# Reading a minibinder's interface with a DUF4468 protein

The surface we are looking at is the edge of a β-sheet in a DUF4468 domain-containing protein, along with parts of a neighbouring strand and a helix. It presents exposed backbone and a mixture of charged and nonpolar side chains. An 82-residue minibinder covers it with its third strand, a loop and its first helix.

Here is the target: MKKVIFTAFLSYFLIVTSQVQARTFYTTEHVRIIENLNGDKSNLFKNSKKWVANNFNSAQDVIQYESPEEGQLIIRGIASPLCDSTVSKMQCNGYSQAKISFNLTIDLKDKRARLKFSNYGYARFGNTPIDDPITYKLMLNRFDSLSNDFEKTLSTSNNNDSW

And here is the starting binder: MVTVTSTKEDGQLTLILEAEDDEQTTTTEIDFKASVDVDWVLEVVESSAKNHPEDQQGAIIELAKKALENKDKDYVEFIYEN

Computed backbone of the complex, before any changes:
């Protein structure tokens, strides 16, 4: 699929960005908006807490805020970049050892959720911003993987607590 | 400078909000299915815009609206360079 944007804007953009590159840090937000989930806000909140417990269960993963009434959970978590085919097996061994801390905000409404990953950086150095483009890209893979798992889990949630 | 990009692939949309100042470039990436209510996406855009300088917040929101009006396209890009 091909998209066309006016060349003149691209040329101007390139000139401006070349002056900024010396101090670039990757300070981003990554948001996933999900619809067609199984349940109302209350049910989704209960199942989201189960999902959090299953996916953020280390001593350094902390629930920062929860409100069933607002349908909101905020977690400070730690995860590692997720390798893909753009890195070799040897490179992946290095990248997969990084520990990236982040906030995950889960906002819920009937049948809907919003996952926001924010304020992320190297946990070992007091949340130092990511300055490596490969680590940043692989960390986006991790956020996508978590978001996909959340959507799958909550789309097919087992509301039976017998087990 | 504010750049807003929308890409569509396989019914999935990615809206990228990028703002640049003298010290850094910050990016917000929003992933959603094409069937998602645009008002829900705009609520996220408005929340994200508050992370940016006041002189950029209006541009971010306005360009995101333009991008979402064109969400049937595979790619659009809008730039504000005050």
């Amino acid at each position: 699929m091909k998209k066309v944007i006016f060349t003149a804007f691209l040329s101007y953009f390139l000139i401006v960005t070349s002056q900024v590159q010396a101090r670039t840090f990757y300070t981003t937000e990554h948001v996933r908006i999900i619809e067609n989930l199984n349940g109302d806000k209350s049910n989704l909140f209960k199942n989201s807490k189960k999902w959090v417990a299953n996916n953020f269960n280390s001593a350094q993963d902390v629930i920062q805020y929860e409100s069933p009434e607002e349908g909101q959970l905020i977690i400070r978590g730690i995860a590692s970049p997720l390798c893909d085919s753009t890195v070799s097996k040897m490179q992946c061994n290095g990248y997969s050892q990084a520990k990236i801390s982040f906030n995950l905000t889960i906002d819920l409404k009937d049948k809907r959720a919003r996952l926001k990953f924010s304020n992320y950086g190297y946990a070992r150095f007091g949340n130092t911003p990511i300055d490596d483009p490969i680590t940043y890209k692989l960390m986006l893979n991790r956020f996508d993987s978590l978001s996909n798992d959340f959507e799958k889990t909550l789309s097919t949630s087992n509301n039976n607590d017998s087990w | 400078m504010v750049t807003v990009t929308s890409t569509k692939e396989d019914g999935q949309l990615t809206l990228i909000l990028e703002a640049e100042d003298d010290e850094q470039t910050t990016t917000t990436e929003i992933d959603f299915k094409a069937s998602v209510d645009v008002d829900w996406v705009l609520e996220v855009v408005e929340s994200s815009a508050k992370n940016h300088p006041e002189d950029q917040q209006g541009a971010i929101i306005e360009l995101a609206k333009k991008a979402l009006e064109n969400k049937d396209k595979d790619y659009v890009e809008f730039i504000y360079e005050n």

All the structures are predictions, and every effect on binding is computed from them rather than measured. Each design is built on the best one so far, which we call the reference, and is compared with it. Substitutions always refer to the binder.

## 1. T28Y

We begin on the binder's third strand, where T28 rests against target E29, and replace the threonine with tyrosine. The design comes out level in the prediction, so the starting binder remains the reference.

The tyrosine still lies against target E29, but the binder shifts, and its S48 and N51 lose their hydrogen bonds to that glutamate. Whatever the larger ring adds may be cancelled by those losses.

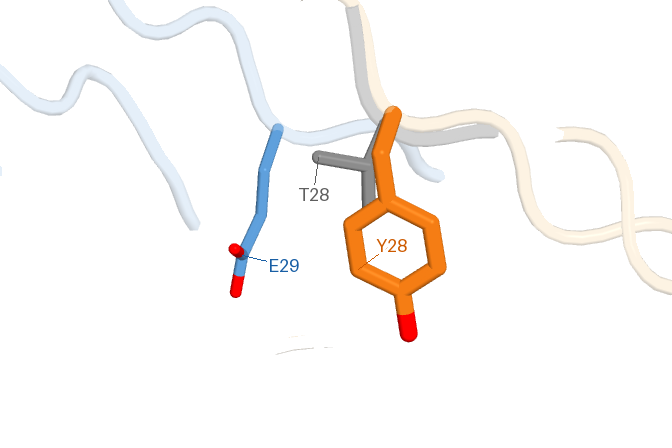
T28Y beside target E29, with the old side chain in gray, the new one in orange and the target's residues in blue. The close-ups each come from a single predicted structure, whose polar contacts are dashed; a bond that most other predictions lack is treated as absent in the text.

## 2. D31F

Binder D31 hydrogen-bonds to target H30, pairs through its backbone with target V31 and I33, and sits near the like charge of target D144. With phenylalanine here, the prediction is about the same, and the reference stands.

The backbone pairing survives, and the ring leans on the histidine. Binder D37 gains a salt bridge to target R112, while binder E29 loses contact with target H30. Giving up a hydrogen bond to remove a repulsion may be an even trade.

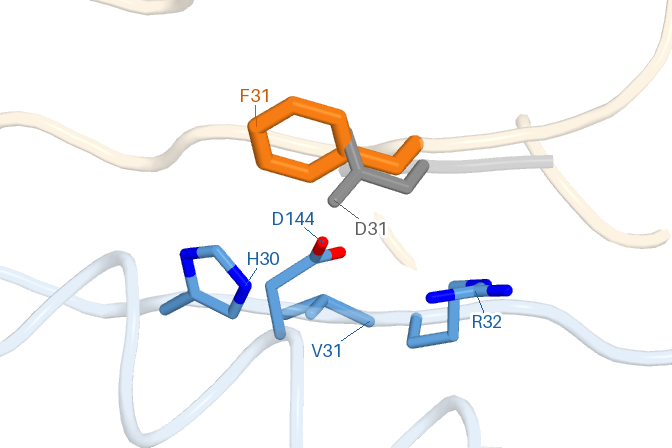
D31F with target H30, V31, R32 and D144.

## 3. D31E/V41R

Now the same aspartate beside target H30 lengthens to glutamate, and V41, a helix residue touching target I33, becomes arginine. This pair comes out far behind in the prediction and is dropped.

The binder has no reliable placement, so we cannot read new contacts. A long, charged arginine in a nonpolar contact is a plausible cause, but neither substitution is tested alone.

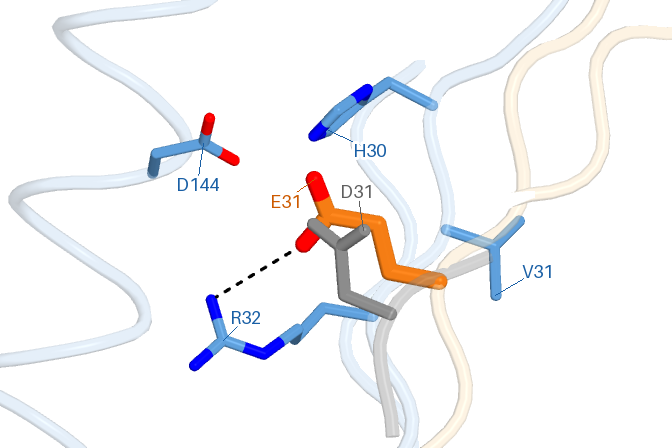
The D31E substitution with target H30, V31, R32 and D144.

## 4. V44L/Y75G

Binder V44, further along the helix, nestles against target V31, I33 and R114. It becomes leucine, while Y75, on the fourth strand and without lasting target contact, becomes glycine. The prediction puts the design far behind, and we keep the reference.

Again the complex is too uncertain to interpret. Leucine could crowd a snug site, or glycine could destabilize the binder's own sheet, and we cannot separate the two.

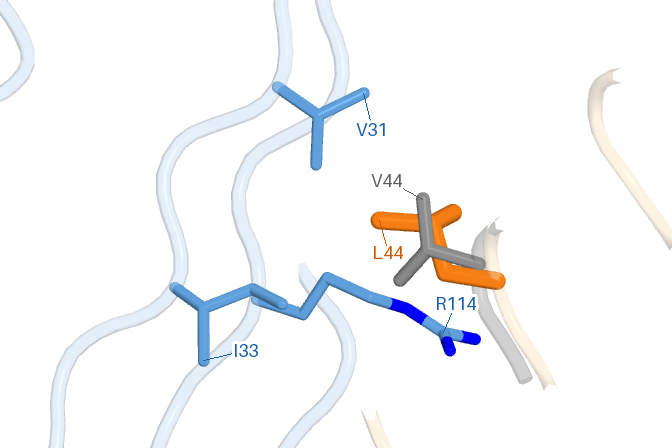
V44L among target V31, I33 and R114.

## 5. D31F/F32T

Phenylalanine again replaces the aspartate bonded to target H30, and this time binder F32, which contacts target I33, becomes threonine. The result is a near tie in the prediction, so neither is retained.

Binder F31 rests on the histidine as before. T32 still touches target I33 and adds a hydrogen bond to its backbone. Target R114 gains a salt bridge with binder E43 and loses contact with binder V44. In this setting, position 32 seems not to need an aromatic ring.

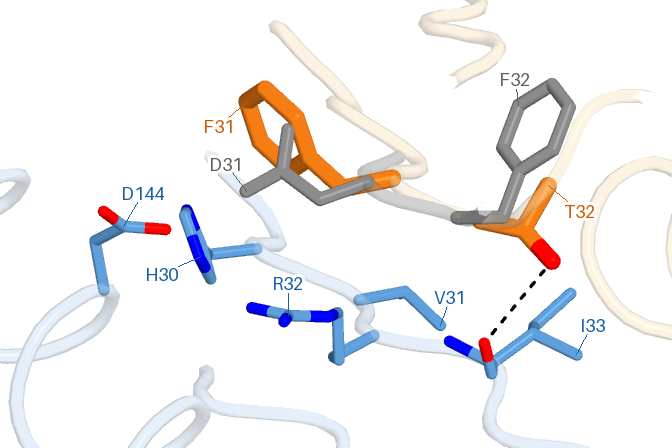
D31F/F32T opposite target H30, V31, R32, I33 and D144.

## 6. E18M

On the binder's second strand, E18 has no regular partner on the target. Changing it to methionine leaves the design neither ahead nor behind, and the reference is unchanged.

Methionine finds no partner either, which probably explains why losing the charge matters so little.

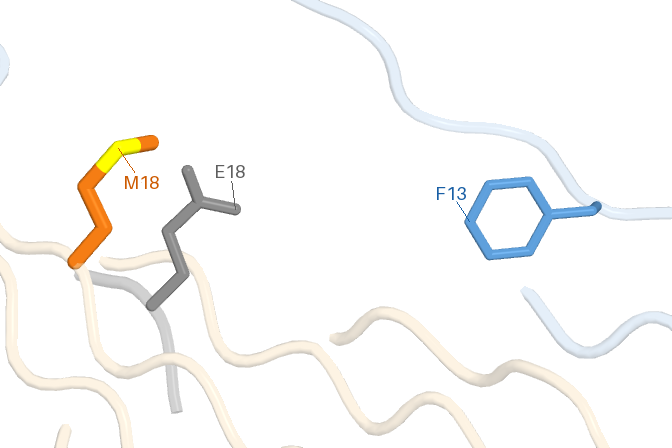
E18M, shown with target F13.

## 7. Q24F/Y75M

Next, Q24 on the third strand becomes phenylalanine and Y75 becomes methionine. Neither original residue consistently touches the target. This design comes out behind in the prediction, and we set it aside.

The new ring lies against target F25 and T27, while the methionine stays out of the interface. The binder shifts, and its T25 and T27 gain backbone hydrogen bonds to target T27. These added contacts do not explain the setback. Both designs that replace binder Y75 fall behind, so it may support the fold, though neither isolates it.

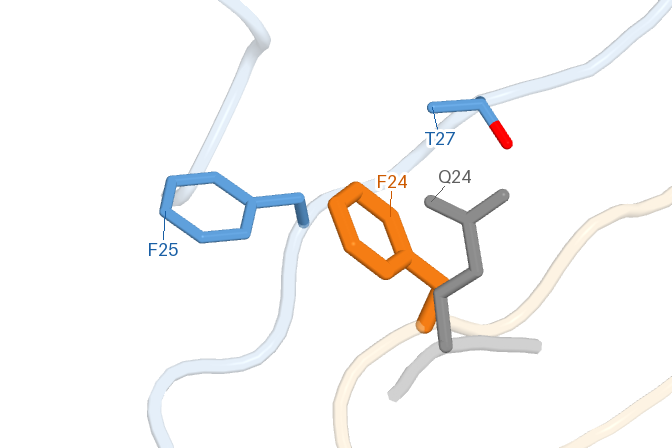
Q24F with target F25 and T27.

## 8. D37P

We move to the binder's loop, where D37 makes a backbone hydrogen bond to target E35, and substitute proline. The design comes out ahead in the prediction and becomes the reference.

Proline only grazes target E35 and R112. Elsewhere, binder S35 now hydrogen-bonds to target E35, and the T27 residues of the two chains pair through their backbones. Proline may hold the loop in a useful shape, and removing a negative charge near the target's glutamate could also help.

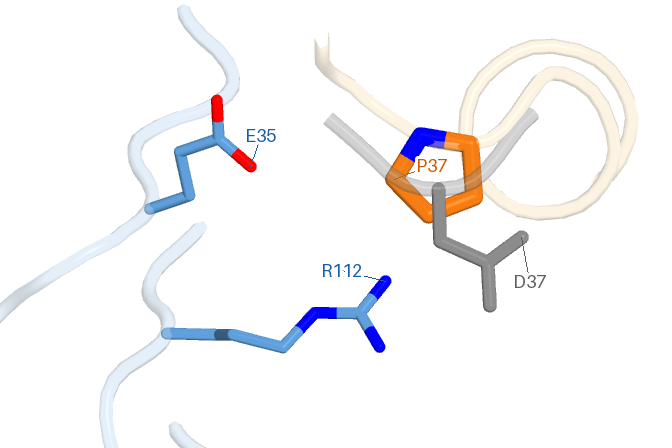
D37P near target E35 and R112.

## 9. S35N/W40Y

That serine, bonded to target E35, now becomes asparagine. Tyrosine also replaces binder W40, a helix residue spread across target I33, K109, R112, A113 and R114. In the prediction the pair falls behind, so it is not carried forward.

The binder moves. Its asparagine only brushes target E35 and N36, and its tyrosine reaches just target E35 and R112. The lost hydrogen bond, the smaller ring or both could be responsible.

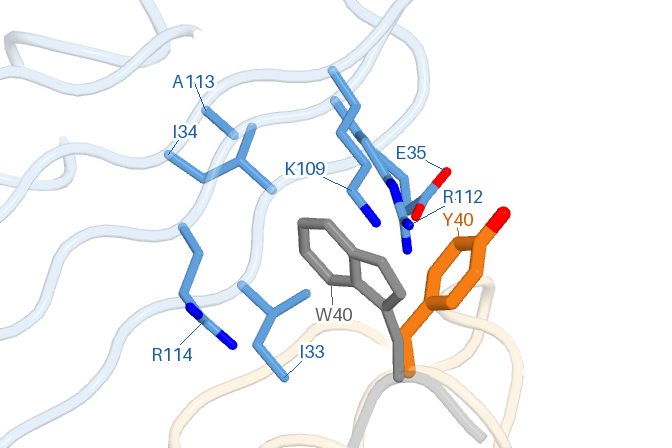
W40Y with target residues including I33, E35, K109, R112 and R114.

## 10. T3R/S47E

Here T3, on the first strand and without sustained target contact, becomes arginine. S47, a helix residue just within reach of target K116, becomes glutamate. Together they come out ahead in the prediction, and both enter the reference.

Binder E47 forms a salt bridge with target R114, while R3 remains outside the interface. The binder's position adjusts, and its T27 loses contact with target T28. The new charge pair is the likelier explanation, although we cannot divide the credit.

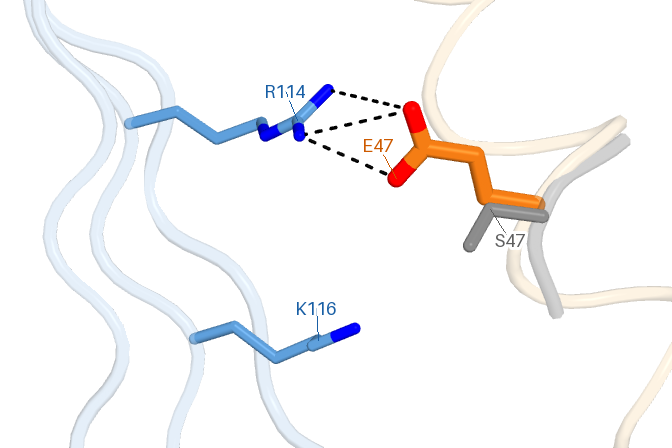
S47E with target R114 and K116.

## 11. E29S

Back on the third strand, binder E29 pairs through its backbone with target E29 and V31 and leans against target H30. Shortening it to serine puts the design ahead in the prediction, and we carry it forward.

The backbone pairing holds, serine hydrogen-bonds to the histidine, and binder D31 now settles against that ring too. A small hydroxyl side chain seems to fit better here, and it also removes negative charge from a fairly acidic neighbourhood.

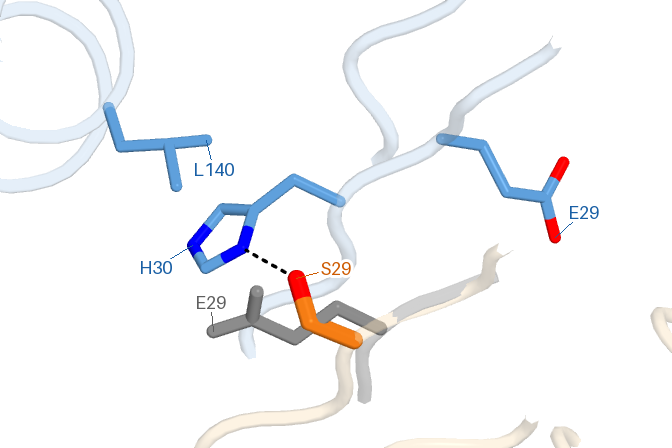
Binder substitution E29S with target E29, H30 and L140.

## 12. Q24G

Binder Q24 now makes glancing contact with target F25 and T27. Glycine removes its side chain altogether, and the design comes out about even, leaving the reference as it is.

The glancing contacts disappear, as does the close fit of binder D31 against target H30. The glutamine apparently contributes little.

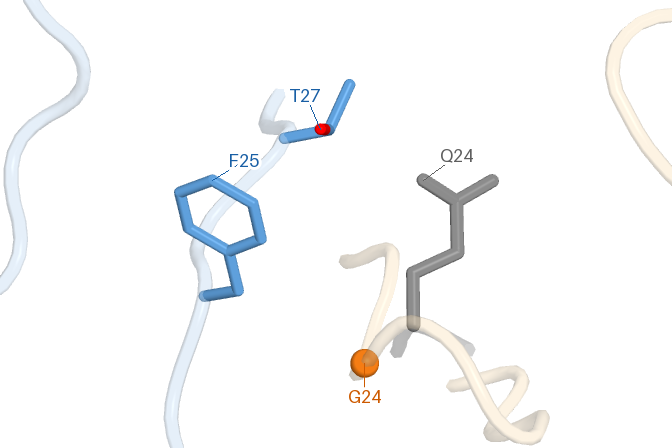
Q24G beside target F25 and T27.

## 13. I30K/D31H

Binder I30 sits against target V31 and I33, and its neighbour D31 engages target H30. They become lysine and histidine. The design lands far behind in the prediction and is discarded.

No dependable arrangement of the complex emerges. Position 31 has tolerated phenylalanine, so suspicion falls on placing a charged lysine against nonpolar side chains, but histidine may share the blame.

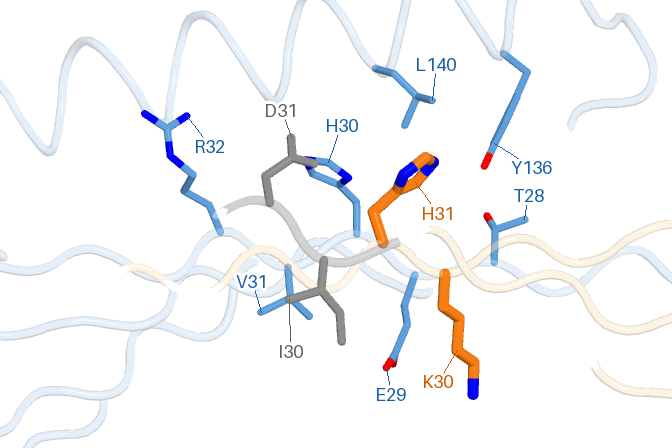
I30K/D31H laid onto the reference's pose, with target T28 through R32, Y136 and L140.

## 14. E23D

Binder E23 lies in a loop and has no persistent contact with the target. With the shorter aspartate, the prediction is essentially unchanged, and we keep glutamate.

Aspartate does not engage the target either. Binder T27 moves its backbone hydrogen bond from target T27 to T28 while resting against the former, which looks like an exchange of equivalent contacts.

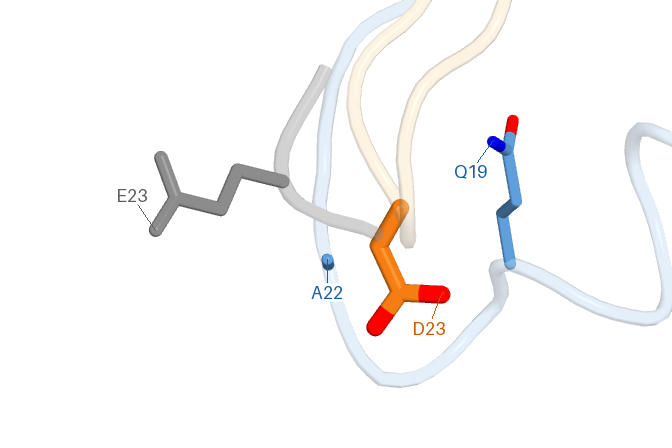
E23D with target Q19 and A22, the old binder laid onto the new pose.

## 15. T25S

Binder T25 pairs through its backbone with target T27. Serine takes away its methyl group, and the design draws level with the reference, which stays in place.

Serine keeps that pairing, adds a backbone hydrogen bond to target F25 and touches target Y26. Extra contacts at this end of the strand seem to count for little.

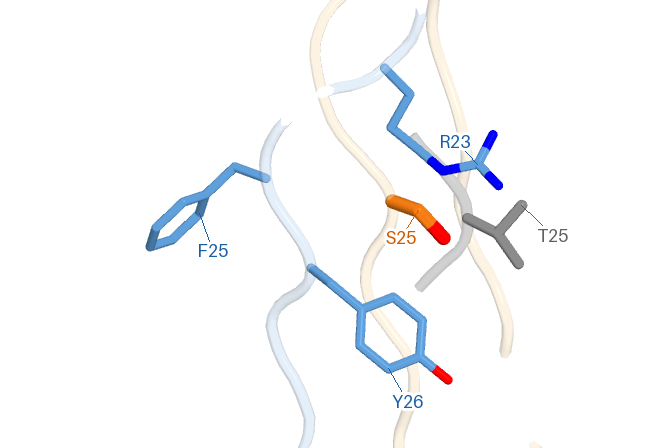
T25S with target R23, F25 and Y26.

## 16. V36S/E47Q

In the binder's loop, V36 lies against target I33 and E35, while on its helix E47 forms the salt bridge with target R114. They become serine and glutamine. This combination comes out far behind in the prediction, and the reference holds.

Serine hydrogen-bonds to target E35 but gives up target I33, and glutamine hardly reaches the arginine. Binder V44 also loses target I33, and binder W40 trades target E35 for A113 and R114. A new salt bridge from binder E43 to target R114 does not rescue the design. Poorer nonpolar packing and the loss of the original charge pair may both contribute.

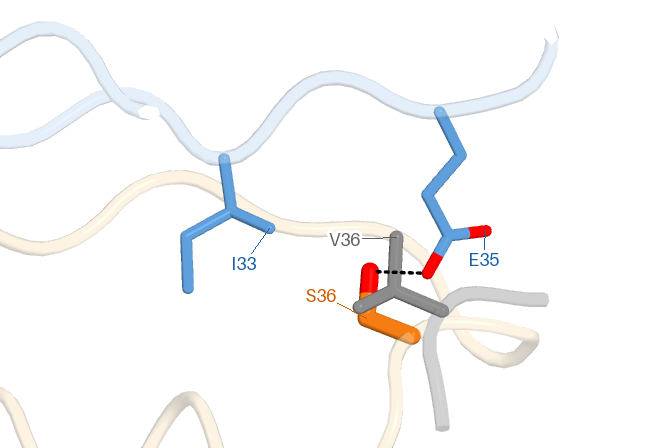
V36S with target I33 and E35.

## 17. W40Q

In the current reference, binder W40 rests against target E35 and R112. Replacing it with glutamine sends the design far behind in the prediction, so tryptophan stays.

The binder can no longer be placed with confidence, and here a single substitution is responsible. The broad indole ring probably supplies packing, against the target or within the binder, that a flexible polar side chain cannot replace.

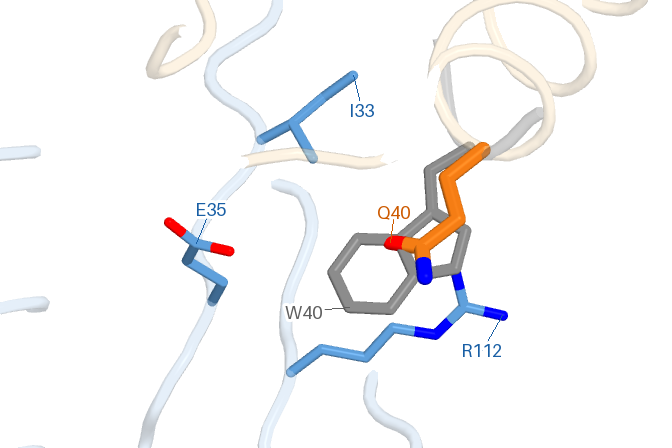
W40Q laid onto the reference's pose, with target I33, E35 and R112.

## What this target wants from a binder

The best overall is design 11, which carries T3R/E29S/D37P/S47E. It comes out far ahead of the starting binder in the prediction, with a confidently modelled interface.

Its sequence is: MVRVTSTKEDGQLTLILEAEDDEQTTTTSIDFKASVPVDWVLEVVEESAKNHPEDQQGAIIELAKKALENKDKDYVEFIYEN

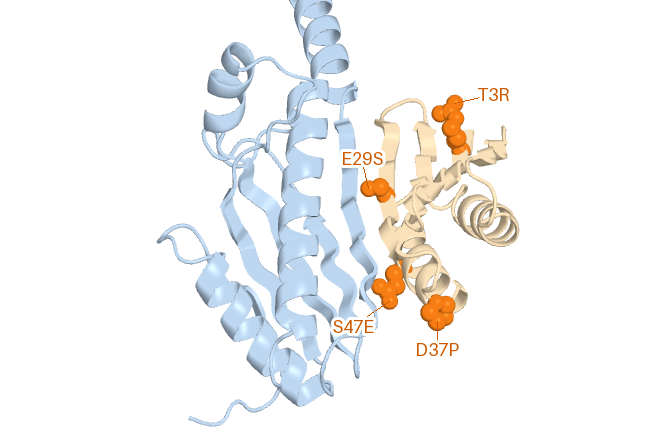
The final complex, with the target in pale blue, the binder in pale orange and the side chains of T3R/E29S/D37P/S47E as orange spheres.

The predictions favor a binder strand that pairs along the target's backbone from T27 to I33. On that strand, a small hydrogen-bonding side chain at position 29 suits target H30. Target V31 and I33 appear to want nonpolar cover, which binder I30, F32, V36, V41 and V44 supply. Beside this patch, the predictions favor tryptophan at binder position 40 and proline at 37.

Polar partners complete the best modelled interface. Binder E47 pairs with target R114, binder K33 with target E151, and binder S35 with target E35, while binder T28, S48 and N51 hydrogen-bond to target E29.

The clearest thing to avoid is trading the tryptophan for a smaller polar residue. More tentatively, since the substitutions come in pairs, the predictions disfavor charge at binder positions 30 and 41, a polar residue at 36, extra bulk at 44, and loss of the acid at 47 or the tyrosine at 75. Simply adding contacts around binder positions 24 and 25 brings no predicted gain.